A phenylalanine on a helix, beside a strand bearing isoleucine and methionine, marks a hydrophobic site on beta-hydroxyacyl-ACP dehydratase from Planctomycetota. This enzyme is the target for a 68-residue minibinder. Every structure and every change in binding described here comes from computation, not experiment.

Target sequence: MNDSENDRWSLHRQASTGALQLDATDLEELLPIQRDRLLIDRVLALRPGMHAIAEKAVSAGPREQQFRGREEFTFPSTHAFSAMEQLSLVIMISELPLGQTIDVPALVSIASMNVSAELVEPGLLHLNVRSTGIVDIQEVEGEVLGFEGTVSVNGEDFVTATWHMKKGKP

Starting binder: YTYSDDKIKVNVEFNPNGKGNGFKEDPDLRIIADDEDVIRDILELILSADDEDEFEEAFREFLRELRR

Structure prediction before any mutation:
């Protein structure tokens, strides 16, 4: 074995563009998250350790009958944040060599969040998340990375946030 | 509002006049905890509260449930 065989992404790059794309099976294998808790449908472009763009299809769920009115679509802004957090896990774990294991990176703080719209109908959410680099947080031992991200629909921002993730130890 | 114990630290500033929009898009929001589900639950309490008094009431009840 050698280090060149530990390139986790050698089989996932598009030959013409070099873009990394992950489908749901790739995400399930990459993330230490049970399938029913996975909030991202696929990753459209990934720069390991740096940036990712993903999508999430959202549909109306059934409503209980005591709200006998029309079925109202809701998608909580906290779920949008959770999807962005999972995308930051993709960014962090994707830069590890194949076969390397670490403790699962964990959310350790939220620094800001803005909700600028309500999601009022089913649609396709676009997530855009990037690392903002190493952050020193006195309350947290170990290396911490900052992230910023946006979830949008139809080209309009729905949620923006900044948060911090603790890197797992090897 | 400021709260701290050995597992949870929360610093959040609401609009002191309780402006009708209920927004606070500032860099002074901090939630630190060992459990990410706790962080998200606290975020939800902050975002759903109209002012600091409403948040504090909900947060104290959350802490009681968490400690049971």
């Amino acid at each position: 074995m050698n280090d060149s065989e530990n390139d986790r992404w050698s089989l996932h790059r598009q030959a013409s563009t070099g873009a990394l794309q992950l489908d749901a099976t790739d995400l399930e294998e990459l993330l230490p998250i049970q399938r029913d808790r996975l909030l991202i449908d696929r990753v459209l472009a990934l720069r390991p350790g740096m940036h990712a763009i993903a999508e999430k299809a959202v549909s109306a769920g059934p409503r209980e009958q005591q709200f006998r009115g029309r079925e109202e679509f809701t998608f909580p802004s906290t779920h949008a944040f959770s999807a962005m957090e999972q995308l930051s896990l993709v960014i962090m774990i994707s830069e590890l060599p194949l076969g390397q294991t670490i403790d699962v990176p964990a959310l350790v703080s939220i620094a800001s969040m803005n909700v600028s719209a309500e999601l009022v109908e089913p649609g396709l959410l676009h997530l855009n998340v990037r690392s903002t680099g190493i952050v020193d947080i006195q309350e947290v031992e170990g290396e911490v990375l900052g992230f910023e991200g946006t979830v949008s629909v139809n080209g309009e921002d729905f949620v923006t946030a900044t948060w911090h993730m603790k890197k797992g130890k090897p | 509002y400021t709260y701290s114990d050995d597992k949870i630290k929360v610093n959040v500033e609401f609009n002191p006049n309780g402006k009708g929009n209920g927004f606070k898009e500032d860099p002074d929001l901090r939630i630190i905890a060992d459990d990410e589900d706790v962080i998200r639950d606290i975020l939800e309490l902050i975002l759903s509260a109209d002012d600091e008094d409403e948040f504090e009431e909900a947060f104290r009840e959350f802490l009681r449930e968490l400690r049971r």

In the starting model, the binder's third strand pairs with the target's backbone at Ile110, while its first helix covers the target's Phe81, Leu107 and Met113. Each step edits the parent, meaning the best binder so far, and edited positions always belong to the binder.

The first step is p.Leu29Glu + p.Arg30Glu, on the third strand. Leu29 rests against the target's Ala111 and Ser112, and Arg30 forms a salt bridge with its Glu139. Predicted affinity, with the parent as reference, decreases sharply. No reliable pose emerges. Losing a hydrophobic contact and placing an acid near the target's Glu139 could both contribute.

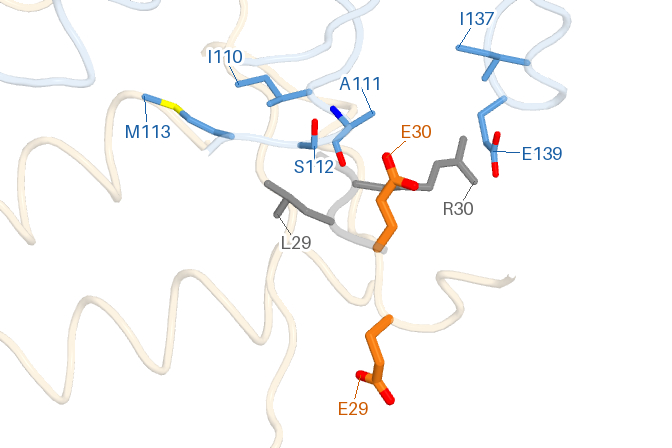
The p.Leu29Glu + p.Arg30Glu variant laid onto the parent's pose near the target's Ala111, Ser112 and Glu139, with old side chains gray, new ones orange and target residues blue. These views use one predicted model apiece and draw its polar contacts as dashes; the discussion ignores those that don't recur across predictions.

The second step, p.Asp34Glu, lengthens a loop residue that has no lasting contact with the target. With this edit present, the binder's grip is expected to stay about the same. Glu34 also makes no lasting contact, and the binder's Leu29 loses touch with the target's Ser112. The parent is retained.

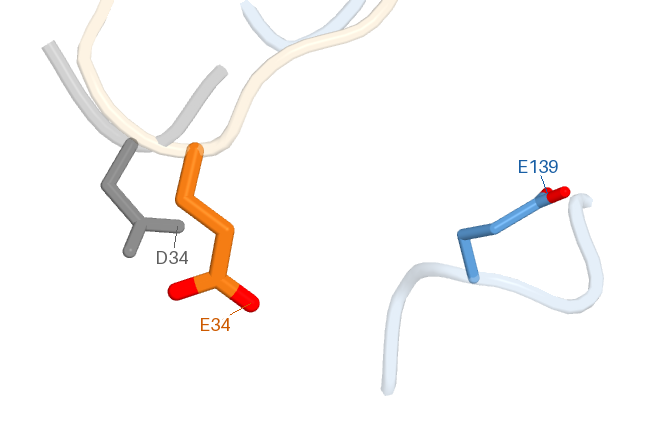
The p.Asp34Glu edit, with the target's Glu139.

The third step, p.Ala33Gln, replaces a small strand residue that grazes the target's Leu107 and Val108. Its predicted effect is to reduce binding greatly. The variant cannot be placed with confidence, perhaps because a long, polar side chain fits poorly where a methyl group sat.

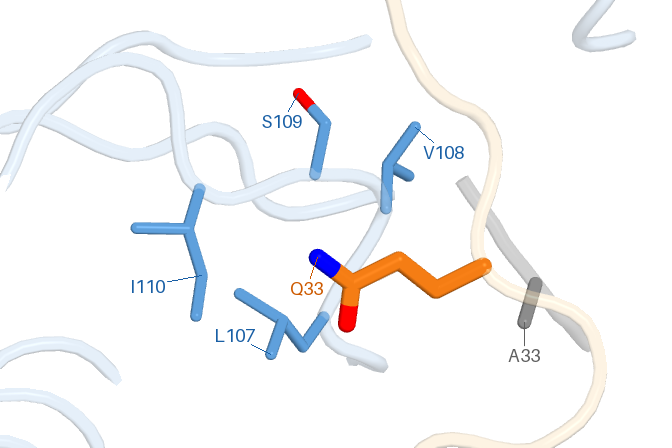
The p.Ala33Gln edit beside the target's Leu107 to Ile110.

The fourth step is p.Leu43Ile + p.Leu47Asn, on the first helix. Leu43 nestles among the target's Phe81, Ile110 and Met113, and Leu47 also meets Met113. Set against the parent, this variant is a weaker predicted binder. Its pose is uncertain. Isoleucine branches closer to the backbone and asparagine is polar, so either could spoil the fit to this greasy patch.

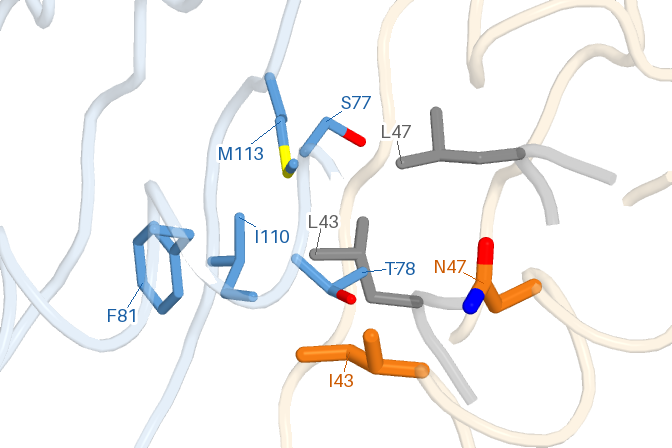
The p.Leu43Ile + p.Leu47Asn edits facing the target's Phe81, Ile110 and Met113.

The fifth step is p.Lys9Tyr + p.Glu36Trp. Lys9, on the second strand, touches the target's Glu139. Glu36, on the first helix, lies against the target's Leu107 and near the like charge of its Glu85. Computed affinity falls far below the parent's. No dependable pose results. Any relief of charge repulsion may be outweighed by aromatic bulk at either position.

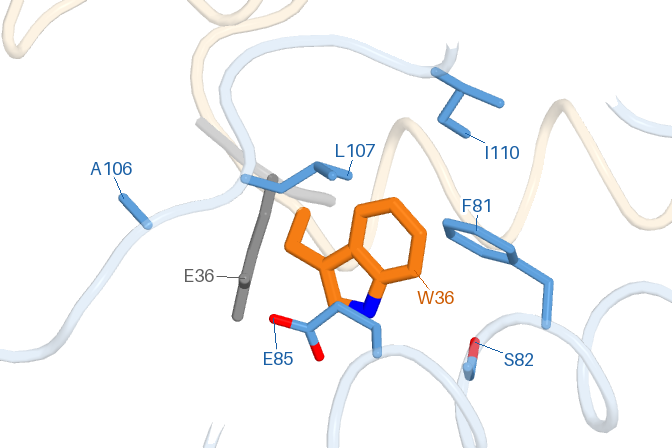
The p.Glu36Trp edit near the target's Phe81, Glu85 and Leu107.

The sixth step, p.Glu25Arg, reverses the charge of a third-strand residue that only brushes the target's Asn114. Provided this edit is present, the binder's hold is predicted to tighten, and the variant becomes the parent. Arg25 has no consistent partner, so contacts do not explain the gain. Removing an acid from an already acidic binder may help near the target's Glu118.

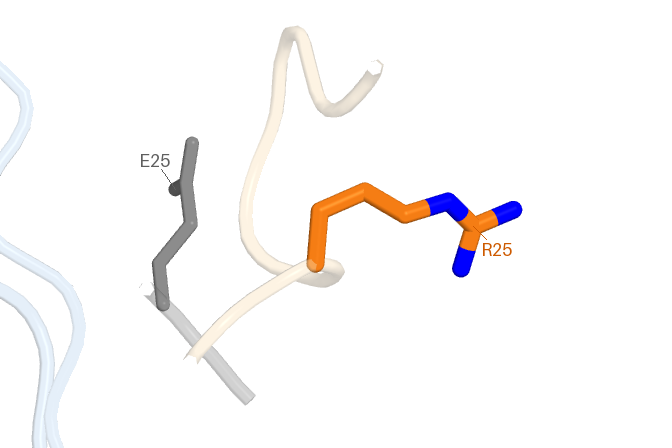
The p.Glu25Arg edit, with the old binder laid onto the new pose and no target residue close enough to draw.

The seventh step, p.Pro27Ile, alters a residue on the same strand that makes glancing contact with the target's Met113. What it does in the model is boost binding, and it is carried forward.

The backbone of Ile27 hydrogen-bonds to the target's Asn114 and pairs with its Val115. The binder's Arg25 now pairs with the backbone of the target's Ser116 and forms a salt bridge with its Glu118, although the binder's Lys9 and Leu47 lose their contacts with Glu139 and Met113, respectively. Proline lacks a backbone NH, whereas isoleucine has one and favors strand geometry, which probably lets the pairing extend.

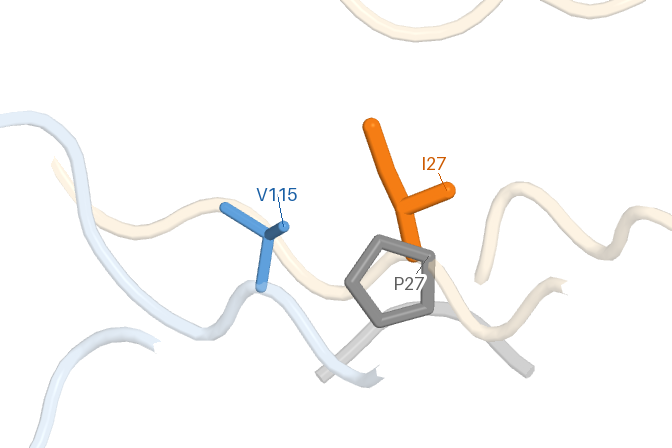
The p.Pro27Ile edit by the target's Val115, with the old binder laid onto the new pose.

The eighth step is p.Leu29Ala + p.Ala33Ser. In this parent, Leu29 both pairs with the backbone of the target's Met113 and presses against that residue, while Ala33 skims its Val108. The variant is a weaker predicted binder. Ala29 keeps the backbone bond but loses the packing, and Ser33 still skims Val108. The lost hydrophobic contact is a plausible cause, though serine may share the blame.

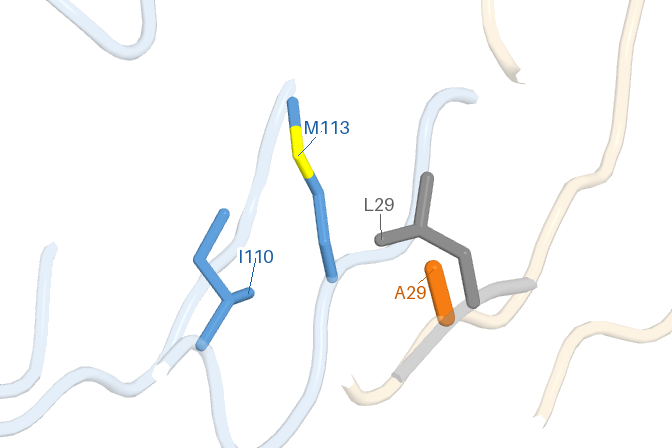
The p.Leu29Ala edit beside the target's Ile110 and Met113.

The ninth step tries p.Asp34Glu on the current parent, where Asp34 still has no stable partner. Predicted affinity is roughly maintained. Glu34 stays free, and the binder's Asp26 loses a backbone bond to the target's Val115. Either acid seems acceptable in this loop, and the parent stands.

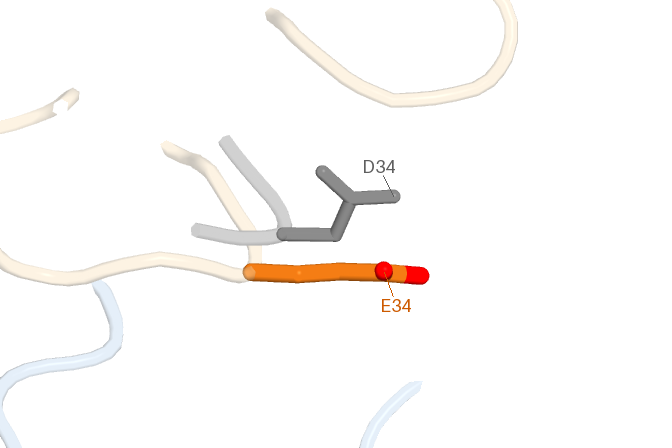
The p.Asp34Glu edit, with no target residue within drawing range.

The tenth step, p.Ile32Val, trims a strand residue in faint contact with the target's Val108 and Ser109. With valine present, the modelled grip holds about steady. Val32 settles against Ser109. Both side chains are branched and suit a strand, which may make them interchangeable here. The edit is not kept.

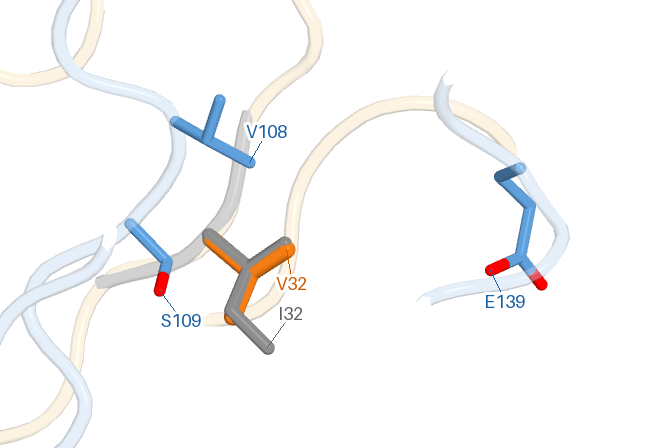
The p.Ile32Val edit near the target's Val108, Ser109 and Glu139.

The eleventh step is p.Ile27Arg, at the residue whose backbone bonds to the target's Asn114 and Val115. The computed effect is to reduce binding. Arg27 keeps the Val115 bond but loses the one to Asn114, and the binder's Arg25 and Asp26 lose their backbone pairing. Arginine also has a backbone NH, so isoleucine's advantage probably includes a branched shape that steadies the strand.

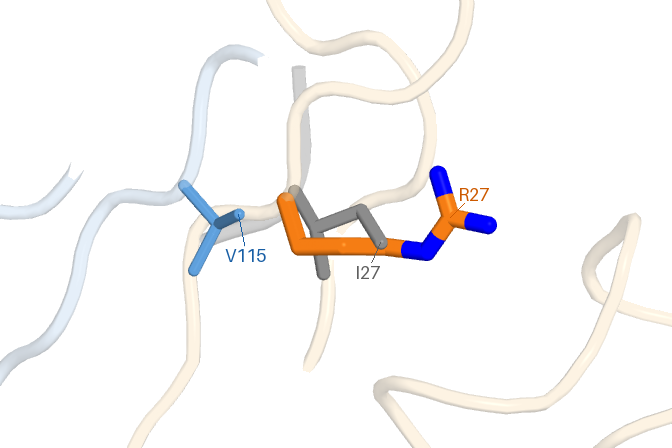
The p.Ile27Arg edit next to the target's Val115.

The twelfth step, p.Ala33Leu, enlarges the residue that lightly meets the target's Val108. Relative to the parent, this variant is expected to be a weaker binder. Leu33 finds no lasting contact, and the pose shifts. The binder's Ile27, Leu29 and Ile32 gain contacts, but its Arg25 parts from the target's Ser116 and Glu118. Since glutamine also fares poorly here, size is a likelier problem than polarity.

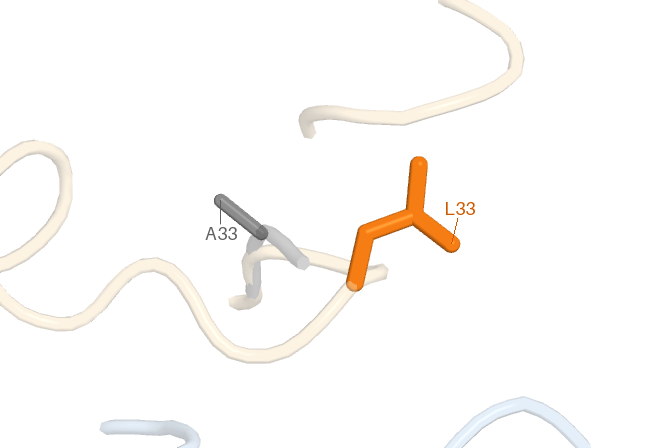
The p.Ala33Leu edit, with the old binder laid onto the new pose and no target residue near enough to show.

The thirteenth step is p.Arg30Glu alone. Arg30 now leans on the target's Ala111, with no salt bridge to its Glu139. Computed affinity is essentially maintained, and the parent stays. Glu30 keeps the Ala111 contact, so charge seems unimportant here. This casts suspicion on p.Leu29Glu in the first step, but that parent did have the salt bridge, leaving the question open.

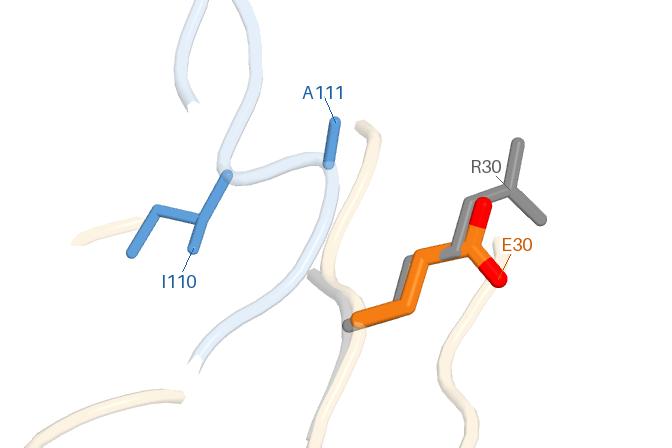
The p.Arg30Glu edit beside the target's Ile110 and Ala111.

The fourteenth step is p.Arg25Tyr + p.Arg68Gln. Arg25 pairs with the target's Ser116 and both touches and salt-bridges its Glu118, while Arg68, at the binder's C-terminus, has no regular partner. With both edits present, the hold is predicted to tighten, and the variant becomes the parent.

Tyr25 merely grazes the target's Val115. In a nearby binder loop, however, Asn21 gains a hydrogen bond to the backbone of Ser116, and Phe23 comes to rest on Glu118. The binder's Asp26 loses its bond to the target's Val115, and its Glu44 loses packing with Thr78. The new loop contacts may more than replace the salt bridge, though neither edit can be credited alone.

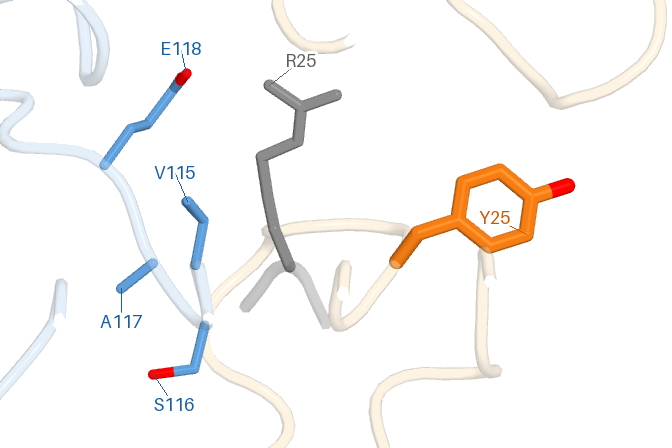
The p.Arg25Tyr edit near the target's Val115 to Glu118.

The fifteenth step is p.Lys9Pro + p.Glu36Asp. Lys9 no longer contacts the target consistently. Glu36, still near the target's Glu85, lies against its Ala106 and Leu107 and hydrogen-bonds to the Leu107 backbone. The predicted effect is a large loss of binding.

Asp36 retains only the packing with Leu107, and Pro9 has no partner. The binder's Asn21 loses its bond to the target's Ser116, and its Phe23 leaves Ala117 and Glu118. Aspartate may be too short to reach the target's backbone, and proline may distort the binder's own sheet.

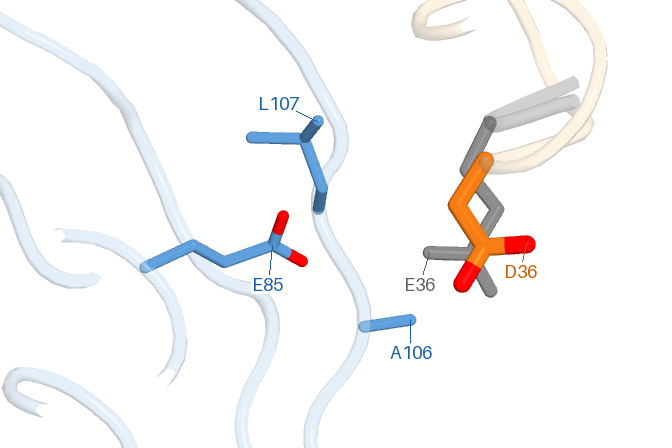
The p.Glu36Asp edit near the target's Glu85, Ala106 and Leu107.

The sixteenth step, p.Asp50Arg, reverses the charge of a loop residue with no persistent target contact. This variant is predicted to be about equivalent to the parent and is not kept. Arg50 also stays clear of the target, which probably explains the tolerance, although the binder's Glu44 regains packing with the target's Thr78.

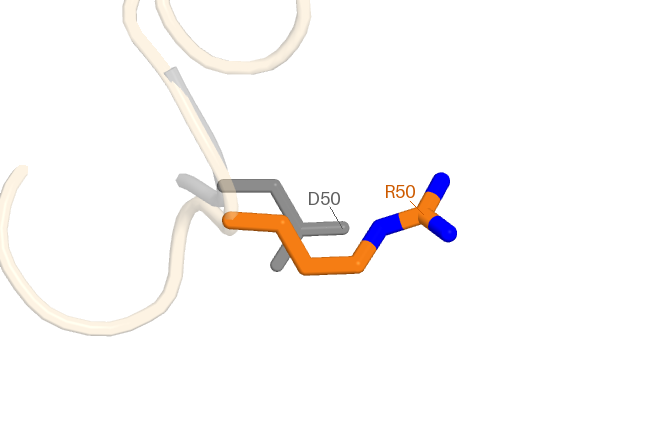
The p.Asp50Arg edit, with no target residue close enough to appear.

The best design overall comes from the fourteenth step and differs from the start by p.Glu25Tyr + p.Pro27Ile + p.Arg68Gln. It is predicted to bind far better than the starting design, with a confidently modelled interface.

Final binder: YTYSDDKIKVNVEFNPNGKGNGFKYDIDLRIIADDEDVIRDILELILSADDEDEFEEAFREFLRELRQ

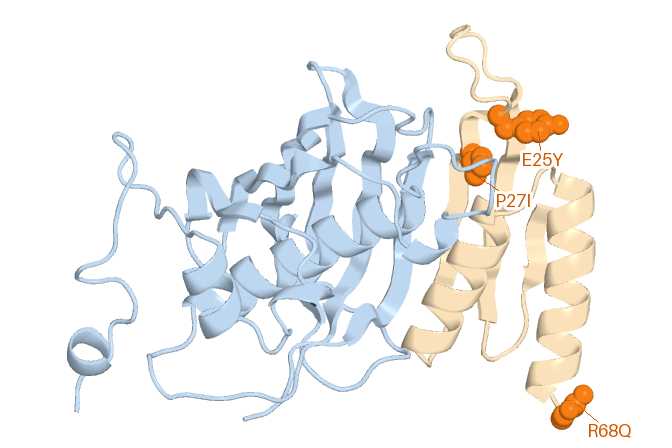
The whole final complex, with the target pale blue, the binder pale orange and side chains that differ from the start as orange spheres.

For this target, the predictions favor extended backbone pairing, with the binder's Ile27, Leu29 and Ile31 bonded to the target's Val115, Met113 and Ile110. Position 27 does best with branched isoleucine, position 29 appears to need hydrophobic bulk, and position 33 is best left as alanine. At one end of the strand, the binder's Asn17 and Asn21 bond to the target's Ser116, and its aromatic Phe23 covers Val115 to Glu118. Nearby, the favored design has tyrosine at position 25.

On the binder's helix, the models favor hydrophobic Ile39, Leu43 and Leu47 over the surface that includes the target's Phe81, Leu107, Ile110, Met113 and Val115. The binder's Glu36 reaches the Leu107 backbone, its Arg40 offers a positive charge to Glu85, and its Glu44 hydrogen-bonds to Thr78. Binder positions 30, 32, 34 and 50 tolerate the single edits tried. The predictions argue against proline or arginine at 27, an acid at 25 and bulk at 33 and, less certainly because those edits come in pairs, against polar residues at 29 or 47 and replacements for Lys9, Glu36 or Leu43.